# Fitting an antibody to a Eucalyptus KH domain

This site asks a binder to handle several kinds of chemistry at once. Arginines and acidic side chains call for partners of opposite charges, a strand offers backbone groups for hydrogen bonding, and nonpolar side chains offer surface to pack against. The target is a KH type-2 domain-containing protein from Eucalyptus, possibly just one domain of it, and the binder is an antibody Fv.

Target sequence: MARKVVIDLMTEDNTRKAKARTIATSAATDVISTRYVGERGTMLEVIAERIEADTVVGKIRKEAKLRDAKLISVGDQN

Starting design: VH: EVQLVQSGAEVKKPGESLKISCKGSGYTFTKYWIGWVRQMPGKGLEWMGIIFPKSSNTRYSPSFQGQVTISADKSITTAYLQWSSLKASDTAMYYCARGMKGIETALEHWGQGTLVTVSS VL: DIVMTQTPLSSPVTLGQPASISCRSSQSLEESPNPLLFYWLQQRPGQPPRLLIYEIFIRASGVPDRFSGSGAGTDFTLKISRVEAEDVGVYYCMQGAFDPPTFGGGTKVEIK

Predicted complex (target, then binder):
């Protein structure tokens, strides 16, 4: 059963957003999709078979230099 | 090196069935979306549909829903596009393409194409 | 379906000169949950398409820096700063922001 994680990156910077997606894709197991969501596209949605949300947020904060990134939701996807 | 190798050119008559193949290598086949794209002679590109081989989750463009079947056999790392009854208007080049990990619409790697000619 | 309209249809260019290709979507991609799913592809004569630009402006691996993408909403542009002989071919825009994904009609770049 796949997991759905939504992380608010708290940025509109496309370079930093792309780096955050790469970090999430590398850290999660068997990523199915990634999307930017929310009104200003600041949230990263990741659907994967296995994803440790707190670990991914921590990596995004440190490696993409997005200190204000925060977890919005974690849930099952179908 | 990621490679998508497609089956060879086909010459068929209207009403015949056909199944063309796209064999992936150099990556974990079951973890990436595979899509099919049609290019009619002298025309642009048309997105036909995609499959995620691990789950067989398949989505079609409305223009191709019910017209073709997209499938995959993960034991031989191969995706398929098939018709039950070809029409002359199916004459085209057909490409398979693999999406970037996690971005199924970012078609990063492409097969060489399979030319299908349907004529009486 | 979202219609992607490219201009010009044909762009004859002198070697070493810039080229600029426009793509307009029939609906703003900002109305999608994921407005960054916009791409440029190159198809050299006799070859399959090749991904050039993804997410509007990010060059795919191996794409030279003379290619750049820009745009938002309904209007997108691919620029080639100095056209080389190997750049001859047809360029397609593609949106993935709405289902189904759709391509533009293509812009042929050729050396005059």

All the structures and effects on binding described here come from a predictive model, not from laboratory measurement.

Binder residues carry the label VH or VL, and residues without it belong to the target. Numbering is sequential along each chain and follows no antibody scheme. Each trial compares one swap with the parent, the best design so far.

## 1. VH Gly102→Met

As a variant of the parent, VH Gly102→Met is predicted to be a weaker binder. The glycine, in CDR-H3, hydrogen-bonds backbone to backbone with target Thr34, whereas methionine cannot be placed reliably. Such a close approach may leave little room for a side chain. Glycine stays.

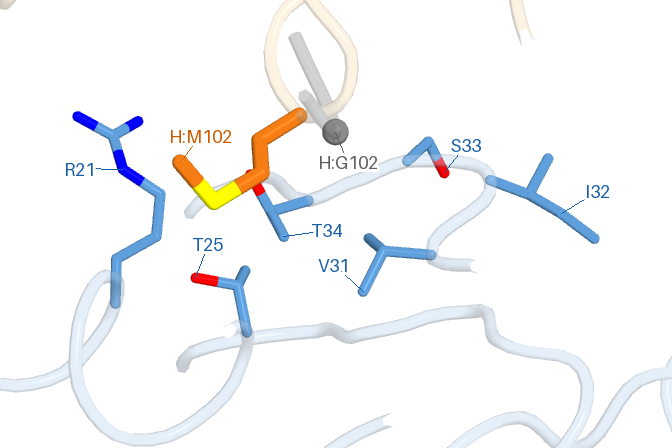
VH Gly102→Met is shown near target Ile32, Ser33 and Thr34, with the old residue gray, the new one orange and the target's residues blue. Here and below, any dashes link polar atoms that lie close in one sampled model; some don't hold up in repeat predictions, and the text doesn't count them.

## 2. VH Lys54→Ser

VH Lys54→Ser has essentially no effect on predicted binding. This CDR-H2 lysine forms salt bridges with target Asp30 and Glu49, while the serine's position is uncertain. The bridges apparently add little, perhaps because water competes for the charges. The parent is unchanged.

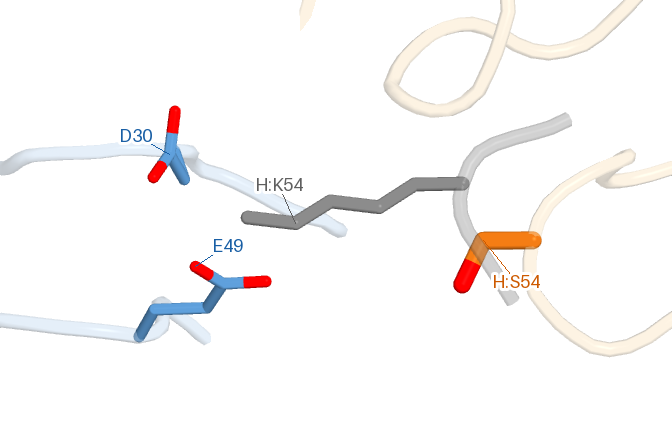
VH Lys54→Ser is shown with target Asp30 and Glu49.

## 3. VH Glu104→Tyr

In the VH Glu104→Tyr mutant, modelled binding is diminished. The CDR-H3 glutamate only grazes target Ile32 and Ser33, and the model leaves the tyrosine's placement in doubt. These contacts do not explain the loss. Glutamate is retained.

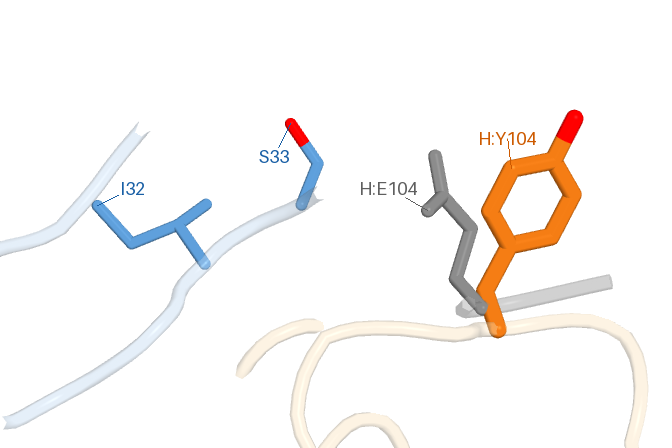
VH Glu104→Tyr is shown with target Ile32 and Ser33.

## 4. VH Lys31→His

Set against the parent, the VH Lys31→His variant is judged about equivalent in computed binding. The CDR-H1 lysine lies against target Asp30 and forms a salt bridge with it. Histidine keeps the packing and offers a hydrogen bond instead, so either polar partner seems adequate. The parent keeps lysine.

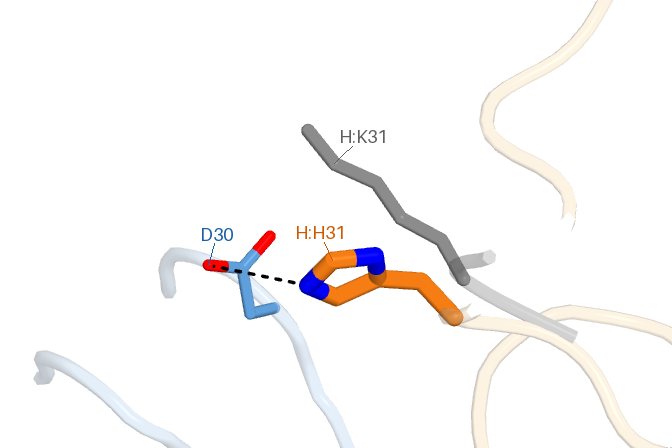
VH Lys31→His is shown with target Asp30.

## 5. VL Pro35→Gly

As I read the prediction, VL Pro35→Gly is a large gain for binding. The CDR-L1 proline merely brushes target Tyr36, and glycine makes no lasting contact of its own. The new contacts arise elsewhere: VL Pro33 now rests on target Val37, and VL Glu55 packs against target Arg21.

Proline restricts the backbone, while glycine allows angles that other residues cannot easily adopt. That freedom may let the loop and its neighbours settle against the target. This variant becomes the parent.

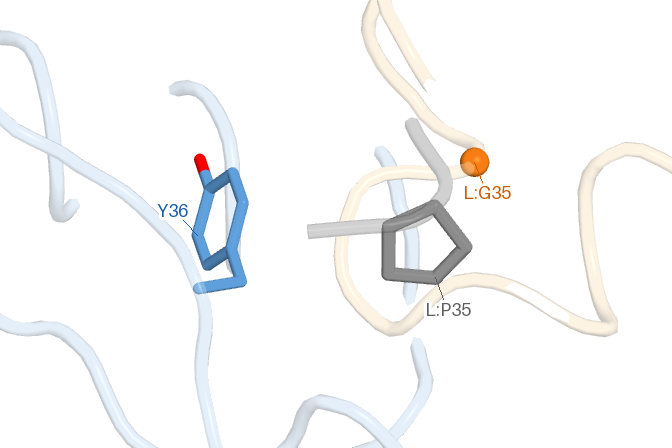
VL Pro35→Gly is shown with target Tyr36.

## 6. VL Leu36→Ile

VL Leu36→Ile is expected to be about as effective a binder as its parent. The CDR-L1 leucine touches target Asn14, Lys17, Ala18 and Tyr36, and isoleucine keeps all but Lys17. The patch seems to accept either branching pattern in a nonpolar side chain of this size. Leucine remains.

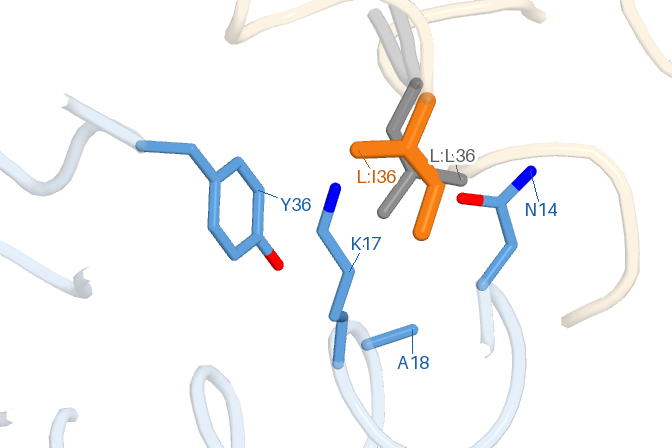
VL Leu36→Ile is shown with target Asn14, Lys17, Ala18 and Tyr36.

## 7. VL Pro33→Leu

VL Pro33→Leu greatly weakens predicted binding. Both residues meet target Val37 from CDR-L1. Elsewhere, VH Lys54 gains packing with target Glu49, and VL Asn34 gains a hydrogen bond to Arg21 and packing with Arg35, while VH Lys101 loses contact with Thr25.

These shifts do not readily explain so large a loss. Proline's ring may hold the loop in a useful shape, and the parent keeps it.

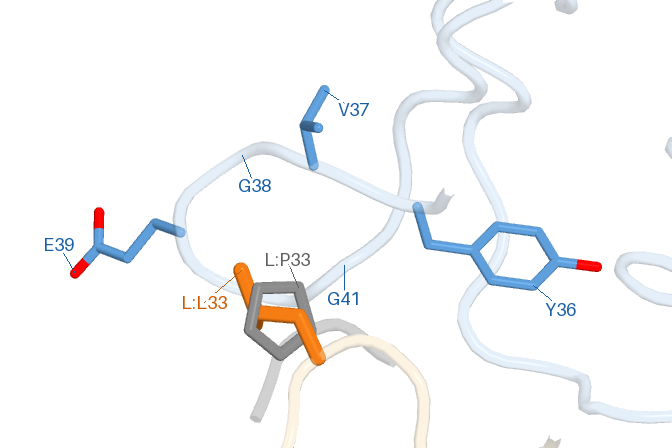
VL Pro33→Leu is shown with target Tyr36, Val37 and Gly38.

## 8. VL Asn34→Ile

With VL Asn34→Ile, computed binding is sharply diminished. The CDR-L1 asparagine lies against target Tyr36 and hydrogen-bonds to its backbone. Isoleucine has no well-defined placement, and its side chain cannot form that bond, which probably contributes to the loss. The swap is dropped.

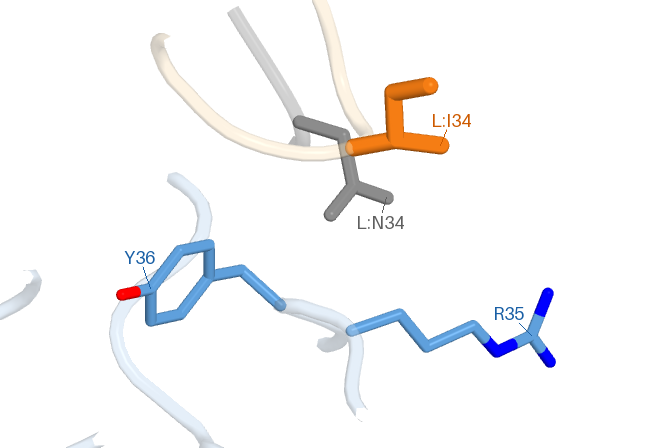
VL Asn34→Ile is shown with target Arg35 and Tyr36.

## 9. VH Ile103→Arg

Compared with the parent, the VH Ile103→Arg variant is judged better in predicted binding. The CDR-H3 isoleucine leans on target Arg21. Arginine preserves that packing and adds a hydrogen bond to target Thr22, although it brings a positive charge close to Arg21.

Arginines can stack their flat ends despite their like charges, and here packing and polar reach may outweigh the repulsion. The swap is carried forward.

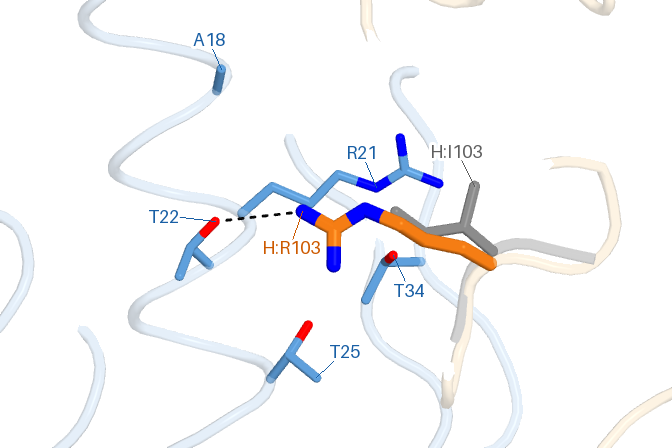
VH Ile103→Arg is shown with target Arg21, Thr22 and Thr25.

## 10. VH Arg103→Gln

I read VH Arg103→Gln as a large loss for modelled binding. Glutamine removes the like-charge pairing, but it scarcely reaches target Arg21 and makes no bond to Thr22. Since both isoleucine and arginine pack against Arg21, covering that side chain seems to matter more than avoiding its charge. Arginine stays.

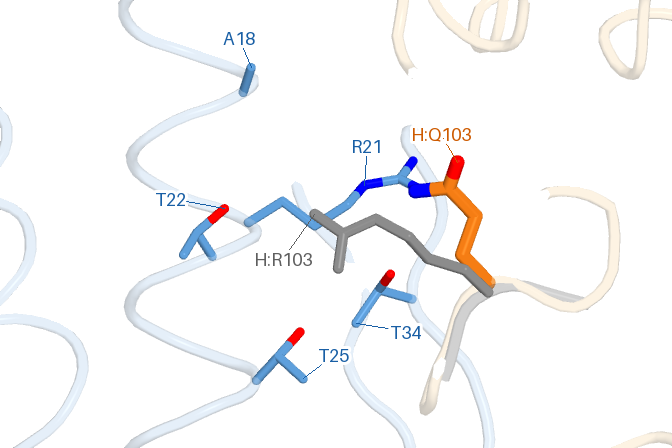
VH Arg103→Gln is shown with target Arg21, Thr22 and Thr25.

## 11. VL Leu37→Trp

Relative to the parent, VL Leu37→Trp is predicted to be a much weaker binder. The CDR-L1 leucine sits against target Tyr36. Tryptophan contacts Arg21 and Arg35 instead, and neighbouring VL Leu36 also loses its hold on Tyr36. The bulky ring may disturb how the loop sits, and it is not kept.

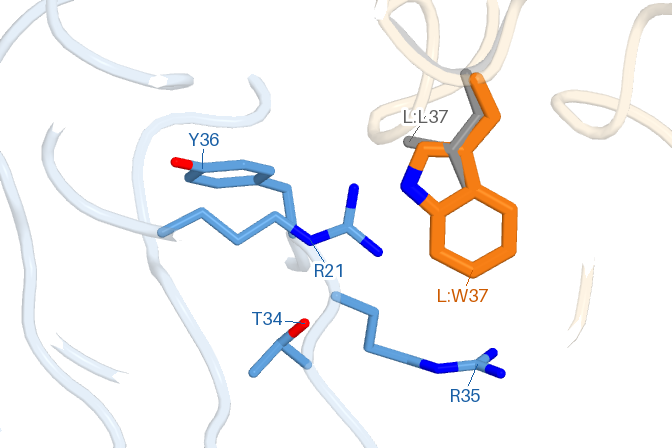
VL Leu37→Trp is shown with target Arg21, Arg35 and Tyr36.

## 12. VL Pro33→Ser

VL Pro33→Ser weakens binding in the model. Serine maintains proline's contact with target Val37 and even adds a hydrogen bond to the backbone of Gly38. As with leucine, the contacts fail to explain the loss, which again suggests a role for proline's rigidity. The parent stands.

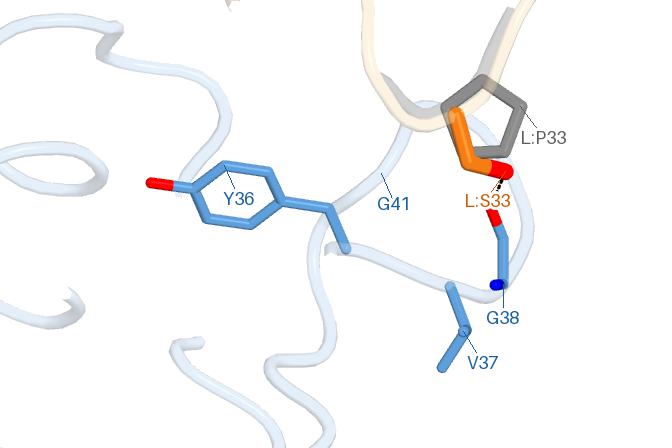
VL Pro33→Ser is shown with target Val37 and Gly38.

## 13. VL Glu55→Trp

In the VL Glu55→Trp mutant, predicted binding is greatly diminished. This CDR-L2 glutamate packs against target Arg21 and forms a salt bridge with it. The model cannot settle on a position for tryptophan. Lost charge, added bulk or both could be responsible. Glutamate stays.

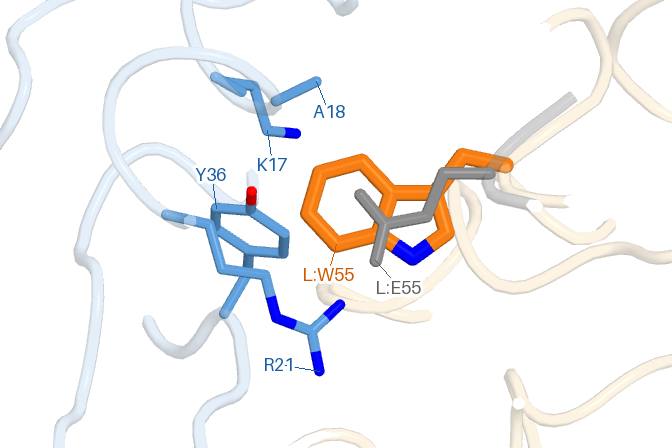
VL Glu55→Trp is shown with target Lys17, Ala18, Arg21 and Tyr36.

## 14. VL Pro33→Tyr

Weighed against the parent, the VL Pro33→Tyr variant has far worse computed binding. Tyrosine trades proline's contact with target Val37 for Arg40 and Gly41, while VL Glu30 gains a hydrogen bond to target Asn14. Aliphatic, small polar and aromatic replacements all fall short, consistent with proline shaping the loop. Proline is retained.

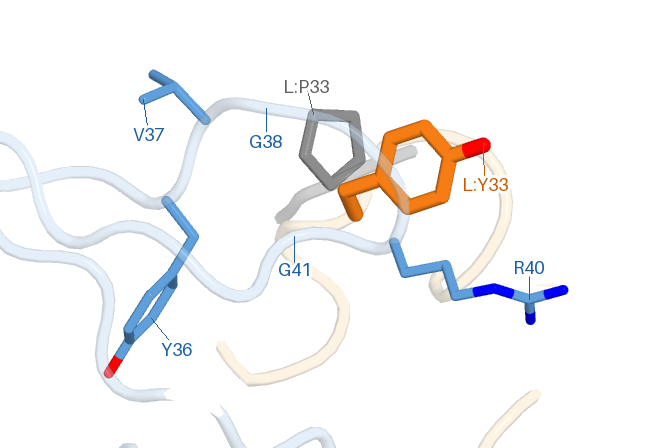
VL Pro33→Tyr is shown with target Val37, Arg40 and Gly41.

## 15. VL Asn34→His

The way I see it, VL Asn34→His is a large loss for predicted binding. Histidine still hydrogen-bonds to the backbone of target Tyr36, but its packing moves from Tyr36 to Arg35. The bond alone therefore seems insufficient, and asparagine's compact shape may matter too. The swap is set aside.

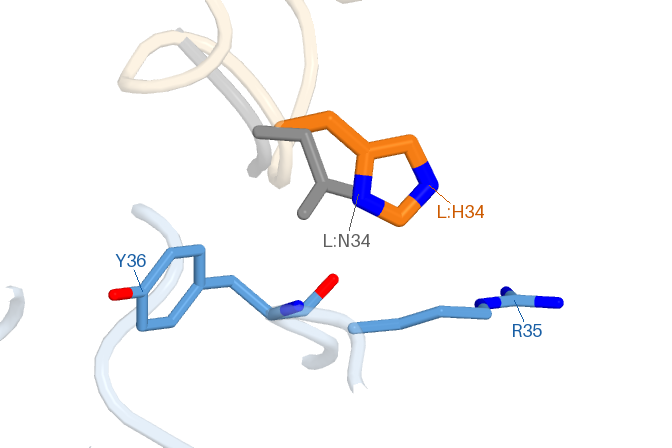
VL Asn34→His is shown with target Arg35 and Tyr36.

## 16. VL Leu37→Asp

As a variant of the parent, VL Leu37→Asp is expected to be a stronger binder. Leucine's packing against target Tyr36 gives way to a salt bridge with Arg21. VL Glu55 also gains contact with target Ala18 and a hydrogen bond to Tyr36. In exchange, VH Arg103 loses its bond to Thr22, and VL Leu36 no longer touches Ala18.

A short acid plausibly fits where tryptophan is too bulky, and it may offset the positive charge gathered around Arg21. This variant becomes the parent.

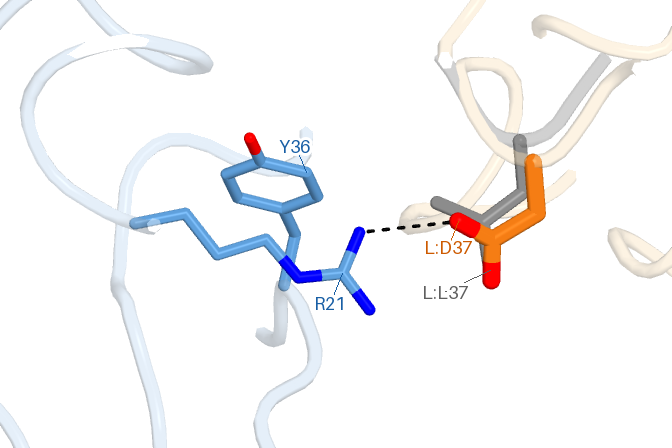
VL Leu37→Asp is shown with target Arg21 and Tyr36.

## 17. VL Glu55→Leu

VL Glu55→Leu severely weakens modelled binding. Leucine keeps the contact with target Ala18 but forfeits the salt bridge to Arg21 and the hydrogen bond to Tyr36. Leucine is close to glutamate in size, so the missing carboxylate is the likeliest cause shared with the tryptophan variant. Glutamate remains.

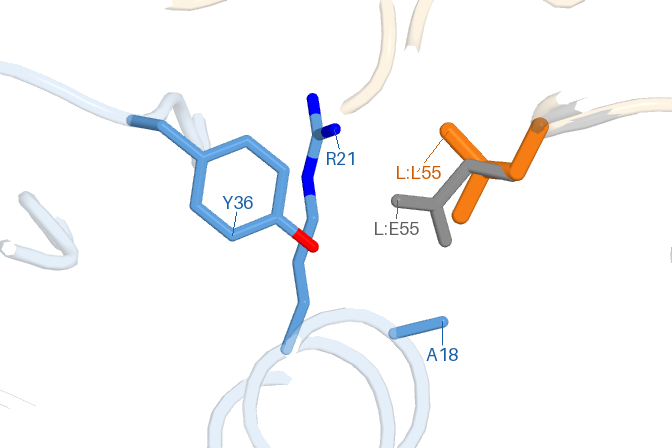
VL Glu55→Leu is shown with target Ala18, Arg21 and Tyr36.

## 18. VL Asn34→Val

With VL Asn34→Val, predicted binding is much diminished. In this parent, asparagine touches target Arg35 and Tyr36 and bonds to the Tyr36 backbone. Valine retains only Arg35. VH Arg103 regains its bond to target Thr22 and VL Glu55 gains packing with Tyr36, but these do not compensate. None of the replacements tried reproduces asparagine's combined packing and bonding at Tyr36, which may explain their losses. Asparagine stays.

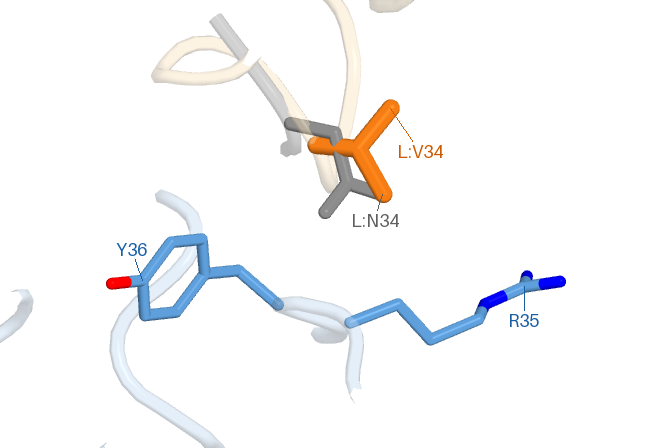
VL Asn34→Val is shown with target Arg35 and Tyr36.

## The resulting design

The best design carries VL Pro35→Gly, VH Ile103→Arg and VL Leu37→Asp. Its predicted binding is far better than that of the starting design, and its interface is modelled with confidence.

Final design: VH: EVQLVQSGAEVKKPGESLKISCKGSGYTFTKYWIGWVRQMPGKGLEWMGIIFPKSSNTRYSPSFQGQVTISADKSITTAYLQWSSLKASDTAMYYCARGMKGRETALEHWGQGTLVTVSS VL: DIVMTQTPLSSPVTLGQPASISCRSSQSLEESPNGLDFYWLQQRPGQPPRLLIYEIFIRASGVPDRFSGSGAGTDFTLKISRVEAEDVGVYYCMQGAFDPPTFGGGTKVEIK

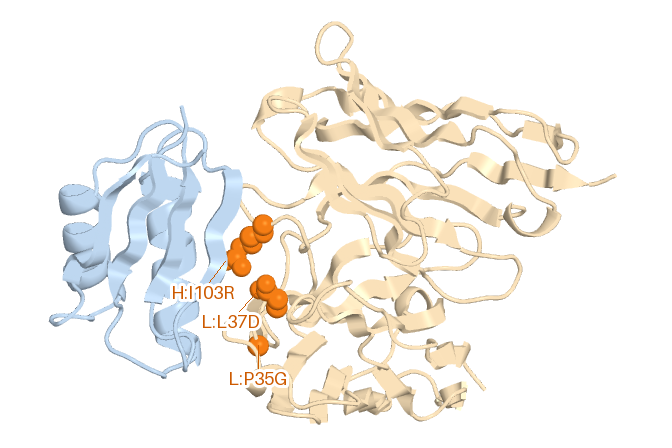
The final complex is shown with the target pale blue, the binder pale orange and the side chains that differ from the start as orange spheres.

## What this target wants

The predictions favor surrounding target Arg21 with acids at VL 37 and VL 55, plus a side chain at VH 103 that packs against it. Arginine does best among those tried there, despite its charge.

Along the target's strand, they favor glycine at VH 102 for backbone pairing with Thr34, and asparagine at VL 34 for packing and bonding with Tyr36. CDR-L1 does best with proline at VL 33, glycine at VL 35, and leucine or isoleucine at VL 36.

The salt bridges to target Asp30 and Glu49 appear more negotiable. VH Trp33 and VH Phe52 at target Ile32, VH Lys101 at Thr25 and Val31, and VL Phe57 on the helix also line the interface, though no swap tests them.

The predictions argue against bulky replacements at VH 102, VH 104 and VL 37, against removing the acid at VL 55, and against giving up VL Pro33 or VL Asn34, even when the replacement brings new contacts.